Side-chain swaps in a nanobody against a DUF952 protein

The target is a bacterial DUF952 domain-containing protein, or possibly one domain of it: MILHITTHKEWEKAQAEGAYMAPSLKKEGFIHCSTSEQAIDTANHIFKGQHGLAILCIDETRLTSKLIYEKPISVGQHKPSNDKLFPHIYGAINLAAVIKVVDFPANEEGFFVLPQEIIL

The starting nanobody, numbered sequentially along its chain rather than by an antibody scheme: QVQLQESGGGLVQAGGSLRLSCKASGITGPLNVMTWYRQAPGKERELVALINIKGYTHTVDSVKGRFTISRDNVQNTVYLEMNNLKPEDTAVYYCNALSAEELKYYWGQGTQVTVSS

Backbone model:
């Protein structure tokens, strides 16, 4: 199972359109995802201060688009080579692959922690 | 409406090279991911290589180091350079493109690649 952080508004749009598309699909040609161990670091660095967030829990075996675990593609300085691979989806996410949608508010201190619904 | 046309297939001896081309026409928006698939007789279609709109590429392990995907955004063409061809590379090769704005995948008709021993 892999995770994608988005907004409830984007998820509602995806249900109306019949598939989920992140803005990164248009800009970068893939959708950024995380393992459960990676998601919290991503949330606290990228989504800090944002409201209305949700986590899409994705069953990799139900995806119709290609999923590739790979190093961050960003600036492309392959310097780190510390074996951390991130899941990237090269296409839209079909709705059947989203097995759970979990509300993702910040805690009382303004930080994100992994919701109990995802831990087990 | 987007149409994809593959070319460059044919018969080649093992160890030889081919360059496949896939030209897109009728484009109304960007093609965010372009992919080469192949299908051998009696087998399921499989991904060979993909390239995204930023020029990042992924090539499957079975052809890594032998096949190179590239794209020309001016010509709206994606290429597959195939070197050191093996009989197991024999298949129909299909071009695929994703338009994220249209929520649509486009397919070419395919081009036959036959590698003789």
């Amino acid at each position: 199972m892999i995770l994608h952080i988005t907004t409830h508004k984007e998820w509602e749009k995806a249900q109306a359109e019949g598939a989920y598309m992140a803005p990164s699909l248009k800009k970068e040609g893939f959708i950024h995802c995380s393992t459960s161990e990676q998601a919290i670091d991503t949330a606290n660095h990228i989504f800090k201060g944002q409201h209305g967030l949700a986590i899409l829990c994705i069953d990799e075996t139900r995806l119709t688009s290609k999923l590739i675990y790979e190093k961050p593609i960003s600036v492309g300085q392959h310097k780190p080579s510390n074996d951390k691979l991130f899941p990237h989806i090269y296409g839209a996410i079909n709705l059947a692959a989203v097995i759970k949608v979990v509300d993702f508010p910040a805690n009382e201190e303004g930080f994100f922690v992994l919701p109990q619904e995802i831990i087990l | 409406q987007v149409q994809l046309q593959e070319s460059g297939g044919g018969l080649v001896q093992a160890g030889g090279s081919l360059r496949l081309s896939c030209k897109a026409s009728g484009i109304t928006g960007p093609l965010n991911v372009m992919t080469w698939y192949r299908q051998a007789p009696g087998k399921e279609r499989e991904l060979v290589a993909l390239i995204n709109i930023k020029g990042y590429t992924h090539t499957v392990d079975s052809v890594k180091g032998r096949f190179t995907i590239s794209r020309d955004n001016v010509q709206n063409t994606v290429y597959l350079e195939m070197n050191n061809l093996k009989p197991e590379d024999t298949a129909v090769y299909y071009c695929n493109a994703l338009s994220a704005e249209e929520l649509k995948y486009y397919w070419g008709q395919g081009t036959q690649v036959t590698v003789s021993s």

All structures and binding effects described here are computed predictions, and none has been measured.

What happens with N32R, in the binder's CDR1?

Result: The swap is predicted to be damaging. N32 hydrogen-bonds to the backbone of target K26, whereas the arginine variant cannot be placed reliably on the target. Arginine may be too long for that bond, and it brings positive charge near a lysine. The starting design remains the parent, meaning the best design so far, which changes only when a variant beats it.

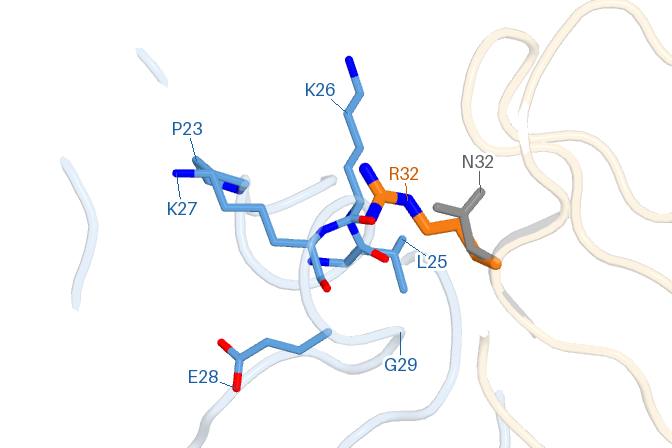
N32R is overlaid on the parent's pose near target L25, K26 and G29, with the old side chain gray, the new one orange and target residues blue. Throughout, dashed lines are the polar contacts of just the one model drawn; the description keeps to bonds found in a majority of the models.

How does V33T+N52T, spanning CDR1 and CDR2, compare with the parent?

Result: It underperforms in silico. Both original residues rest against target G29, and N52 also hydrogen-bonds to the backbone of target E28. Threonine makes position 33 more polar and shortens the reach of position 52, but with no dependable pose, neither swap can be singled out.

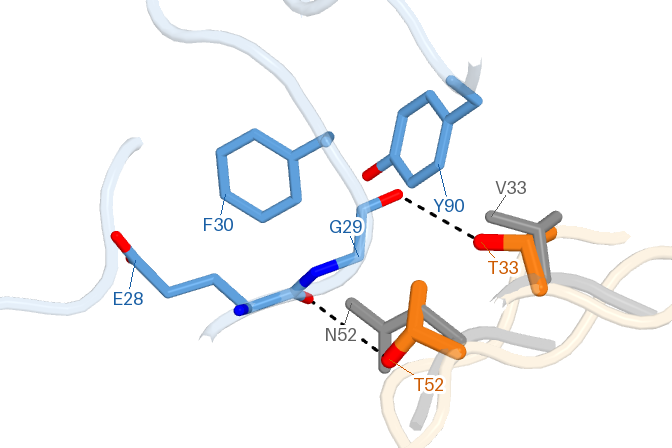
V33T+N52T is shown with target E28, G29, F30 and Y90.

What does Y56R do in CDR2?

Result: It is predicted to boost binding greatly, and this variant becomes the parent. The tyrosine hydrogen-bonds to target E70 and lies against target E70, I73 and Y90. Arginine keeps the packing on E70 and I73, forms a salt bridge with E70 and hydrogen-bonds to the backbone of target K71. Binder N52 now touches Y90. A long, positive side chain seems well matched to this acidic strand residue.

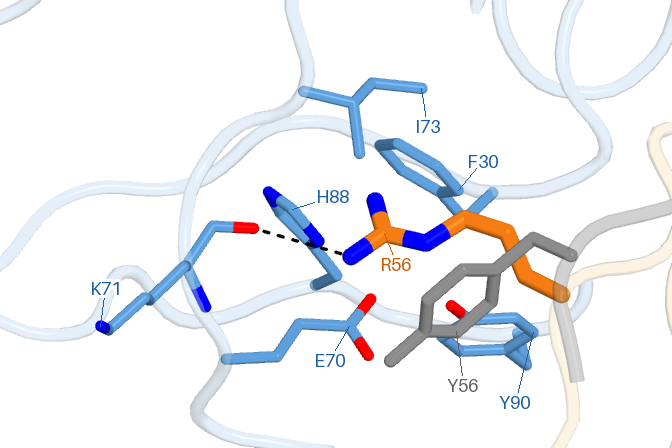
Y56R is shown with target E70, K71, I73 and Y90.

What is the effect of H58M, also in CDR2?

Result: Predicted binding is diminished. Histidine and methionine both lie against target K66 and I68, so the contacts do not explain the drop. A flat ring may sit there better than a flexible chain.

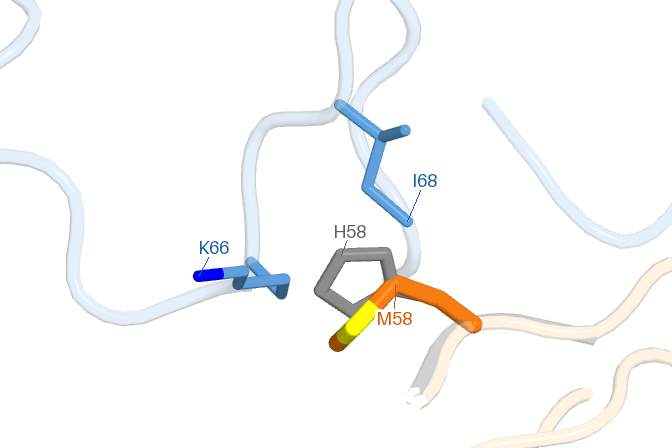
H58M is shown with target K66 and I68.

How does the design respond to E102R in CDR3?

Result: The swap is predicted to be tolerated, with no real change, and is not kept. Neither side chain makes lasting contact with the target, which probably explains why reversing the charge matters so little.

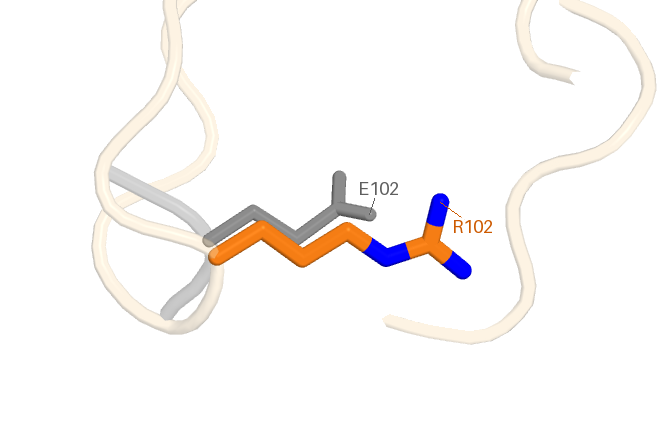
E102R is shown with no target residue close enough to draw.

What follows from K54G+R56F in CDR2?

Result: The pair is predicted to be severely damaging, and the variant has no reliable pose. Glycine removes the side chain that rests on target E28, while phenylalanine can make neither the salt bridge to target E70 nor the hydrogen bond to target K71. The share of each swap is unknown.

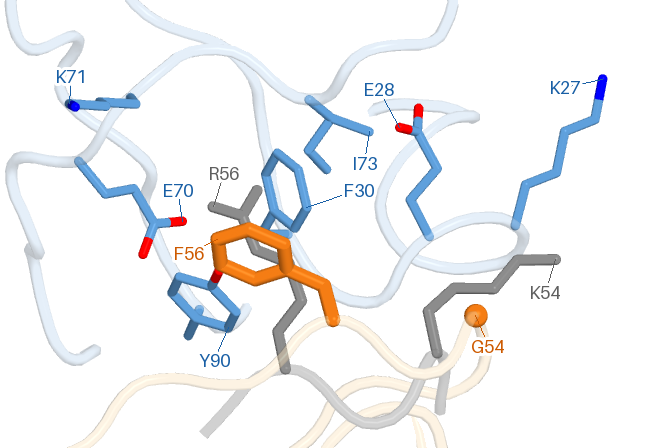
K54G+R56F is shown with target E28, E70, K71 and I73.

How does N32V fare in CDR1?

Result: This variant underperforms in silico. Valine touches target K26 and G29 but cannot replace asparagine's hydrogen bond to the K26 backbone. Other contacts shift: binder L50, N52 and K54 lose their packing on target K66, Y90 and E28, respectively, while N52 settles against E28 and binder Y105 bonds to the Y90 backbone. Taken with N32R, this suggests that position 32 suits a short polar side chain.

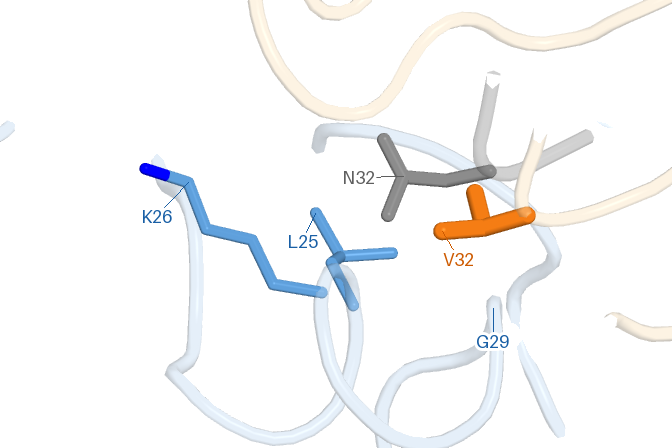
N32V is shown with target L25, K26 and G29.

What does R56L change in CDR2?

Result: It is predicted to diminish binding sharply. Leucine lies against target F30 and I73, but the salt bridge to target E70 and the hydrogen bond to target K71 are gone. Hydrophobic contact alone apparently cannot compensate.

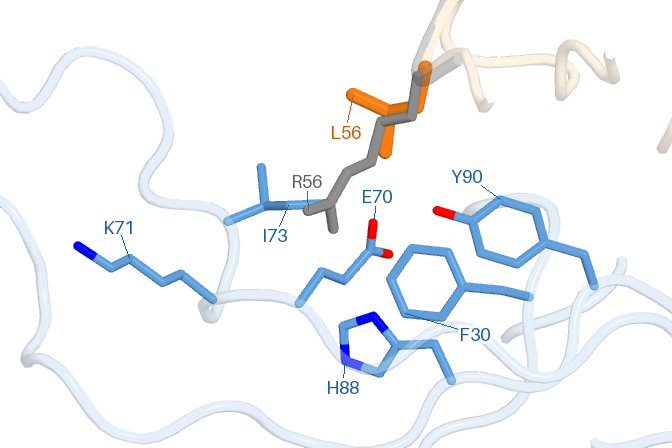
R56L is shown with target F30, E70, K71 and I73.

What happens when CDR2 and CDR3 change together in L50T+L98R?

Result: The variant underperforms by a wide margin in silico. In the parent, L50 covers target K66, I68 and Y90, and L98 meets target L25 and G91. A smaller polar residue and a long charged one plausibly disrupt this packing, but the pose is too uncertain to tell, and neither swap is tested alone.

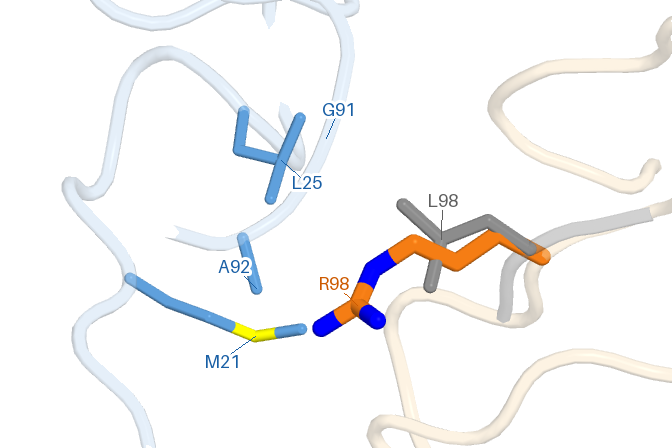
L98R is overlaid on the parent's pose near target M21, L25, G91 and A92.

How does L31F+R56Y, in CDR1 and CDR2, affect the design?

Result: It is predicted to be highly damaging, and no trustworthy pose emerges. Binder L31 has no persistent target contact, while R56Y removes the charge that pairs with target E70. Undoing Y56R probably contributes, given the earlier comparison of those two residues, but the effect of L31F remains unknown.

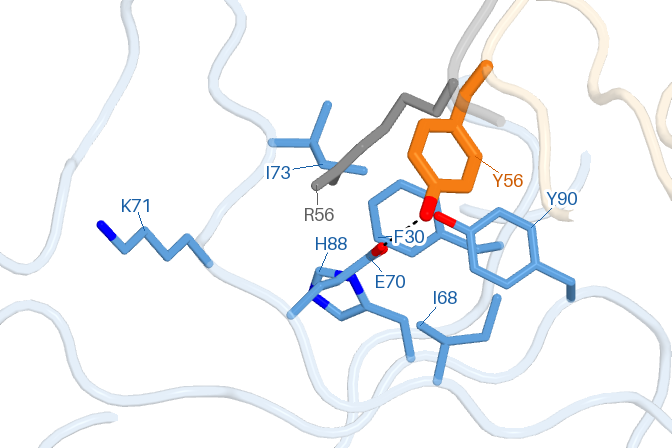
R56Y is shown with target E70, K71, I73 and Y90.

What is the outcome of N52H in CDR2?

Result: Predicted binding is greatly diminished. N52 hydrogen-bonds to the backbone of target E28 and fits against target G29 and Y90. The histidine variant lacks a convincing pose, perhaps because this spot depends on asparagine's particular size and bonding geometry.

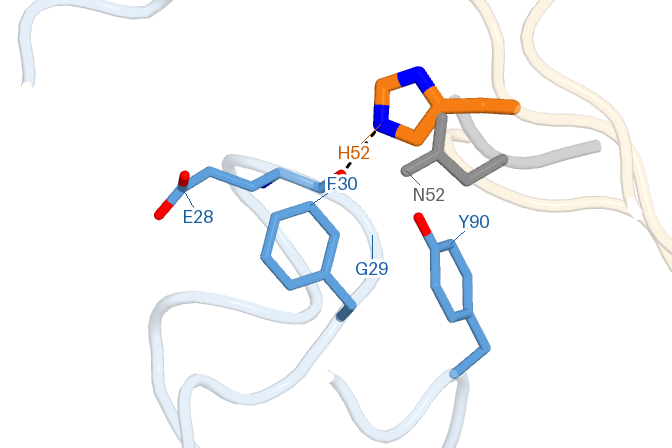
N52H is shown with target E28, G29, F30 and Y90.

How does K54L+H58F in CDR2 compare with the parent?

Result: It outperforms the parent in silico, and both swaps are carried forward. The partners are unchanged: position 54 rests on target E28, and position 58 on target K66 and I68. Leucine may suit the carbon portion of E28, and phenylalanine keeps the ring that methionine lacks while being more hydrophobic than histidine. The contacts do not reveal which swap supplies the gain.

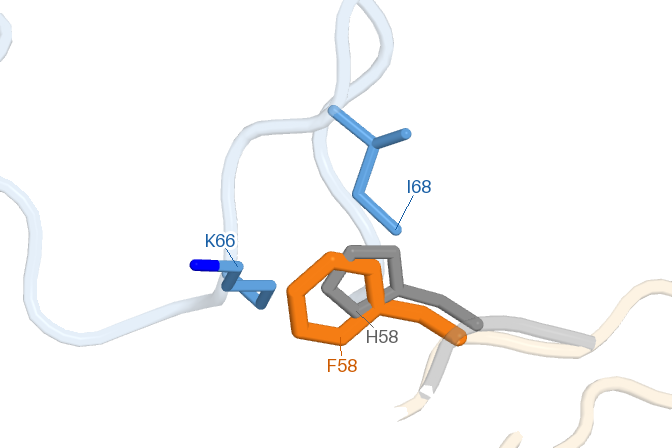
H58F is shown with target K66 and I68.

What does L98Y do in CDR3?

Result: The swap is predicted to be very damaging. L98 nestles against target L25 and G91, whereas the tyrosine variant cannot be positioned with confidence. As with the earlier variant containing L98R, a larger side chain may not fit so close to the target's backbone.

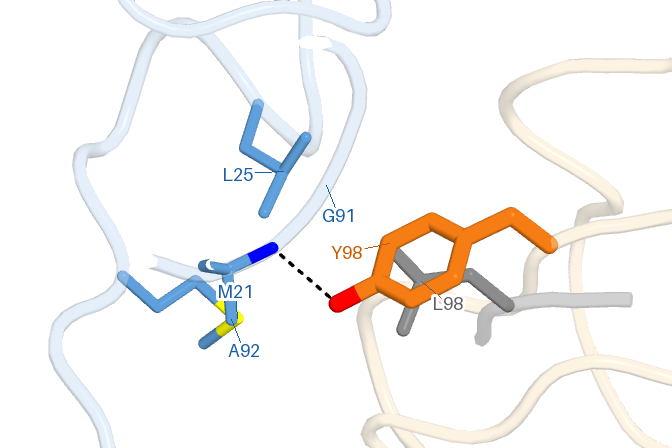
L98Y is shown with target M21, L25, G91 and A92.

What does the CDR3 swap E102R do in the current parent?

Result: It is again predicted to be tolerated without a gain, so glutamate stays. Neither residue engages the target consistently.

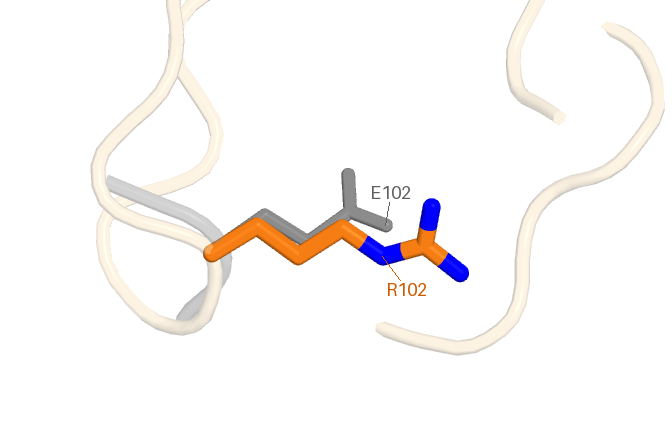
E102R is shown in the current parent, with no target residue near enough to draw.

What is the effect of L103P in CDR3?

Result: The swap is predicted to be advantageous, and the variant becomes the parent. Proline keeps leucine's contacts with target E17 and M21 and adds target A19. Elsewhere, binder N32 gives up its bond to the target K26 backbone and rests on target L25, and binder I53 meets K26. Binder V33 leaves target G29, while the hydrogen bond from N52 moves from the backbone of E28 to that of G29. Proline restricts the backbone and may hold CDR3 in a favorable shape, though these shifts could also contribute.

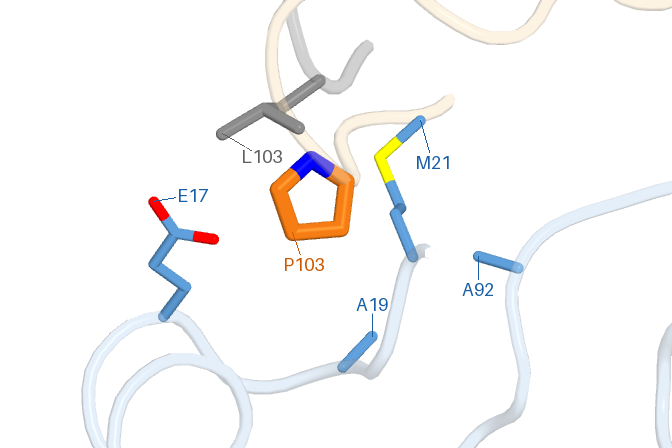
L103P is shown with target E17, A19, M21 and A92.

How does R56K fare in CDR2?

Result: It is predicted to be tolerated, about level with the parent, so arginine stays. In this parent R56 lies against target I73 and Y90, without its earlier salt bridge. Lysine forms a salt bridge with target E70 and both touches and hydrogen-bonds to Y90. Length and positive charge seem to matter more than any single bond.

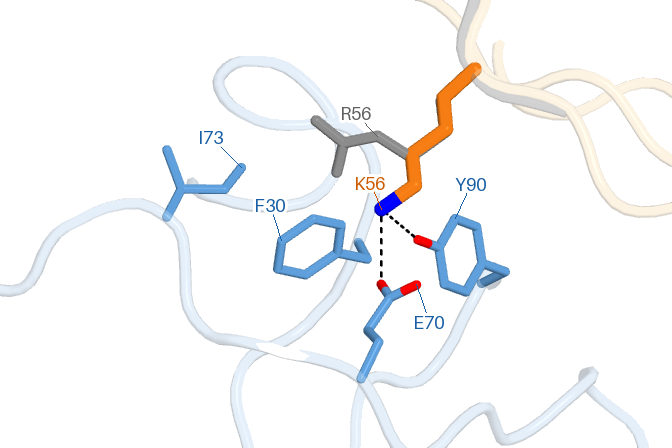
R56K is shown with target F30, E70, I73 and Y90.

What happens with R56V at the same CDR2 position?

Result: The variant underperforms heavily in silico. Where arginine packs against target I73 and Y90, valine only grazes Y90. Being short and uncharged, it offers neither reach nor attraction to target E70.

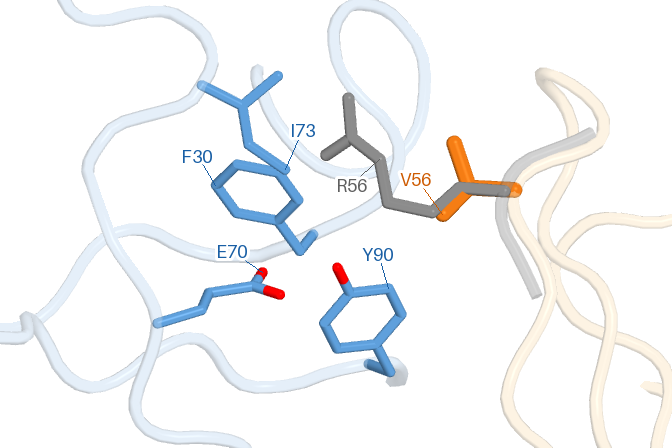
R56V is shown with target F30, E70, I73 and Y90.

What does S99E do in CDR3?

Result: The swap is predicted to be tolerated, with essentially no change, and is not adopted. Both serine and glutamate just brush target M21, suggesting a peripheral position. Binder E101 gains packing on target K26, while binder L98 loses contact with target A92.

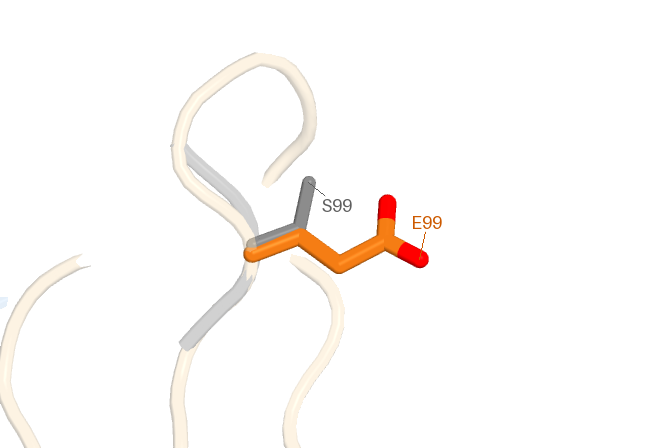
S99E is shown with no target residue close enough to draw.

The best design overall carries K54L+Y56R+H58F+L103P. It far outperforms the starting nanobody in silico, and its interface is predicted with confidence.

Its sequence: QVQLQESGGGLVQAGGSLRLSCKASGITGPLNVMTWYRQAPGKERELVALINILGRTFTVDSVKGRFTISRDNVQNTVYLEMNNLKPEDTAVYYCNALSAEEPKYYWGQGTQVTVSS

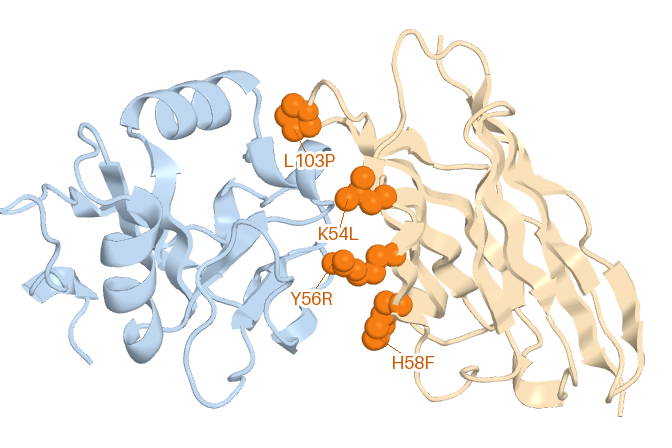
The final complex shows the target in pale blue, the binder in pale orange and the side chains that differ from the start as orange spheres.

For this target, the predictions most clearly favor a long, positive side chain, arginine or lysine, at binder position 56, near target E70, I73 and Y90. They also favor asparagines at binder positions 32 and 52, which in the best design hydrogen-bond to the backbone of target L25 and G29, respectively.

Around these polar residues, the favored design packs nonpolar side chains: leucine at 98 against target M21, G91 and A92, proline at 103 against target E17, A19 and M21, and leucine at 50 against target K66 and Y90. Leucine at 54 on target E28 and phenylalanine at 58 on target K66 and I68 are supported only as a pair, and position 50 is never varied alone. Binder E101 forms a salt bridge with target K26, and binder Y105 hydrogen-bonds to target S65 and the A92 backbone, but neither is tested.

The predictions argue against uncharged residues at 56, bulkier ones at 52 or 98, arginine or valine at 32, and methionine at 58. The charge changes tried at 99 and 102, which have little or no contact with the target, bring no predicted benefit.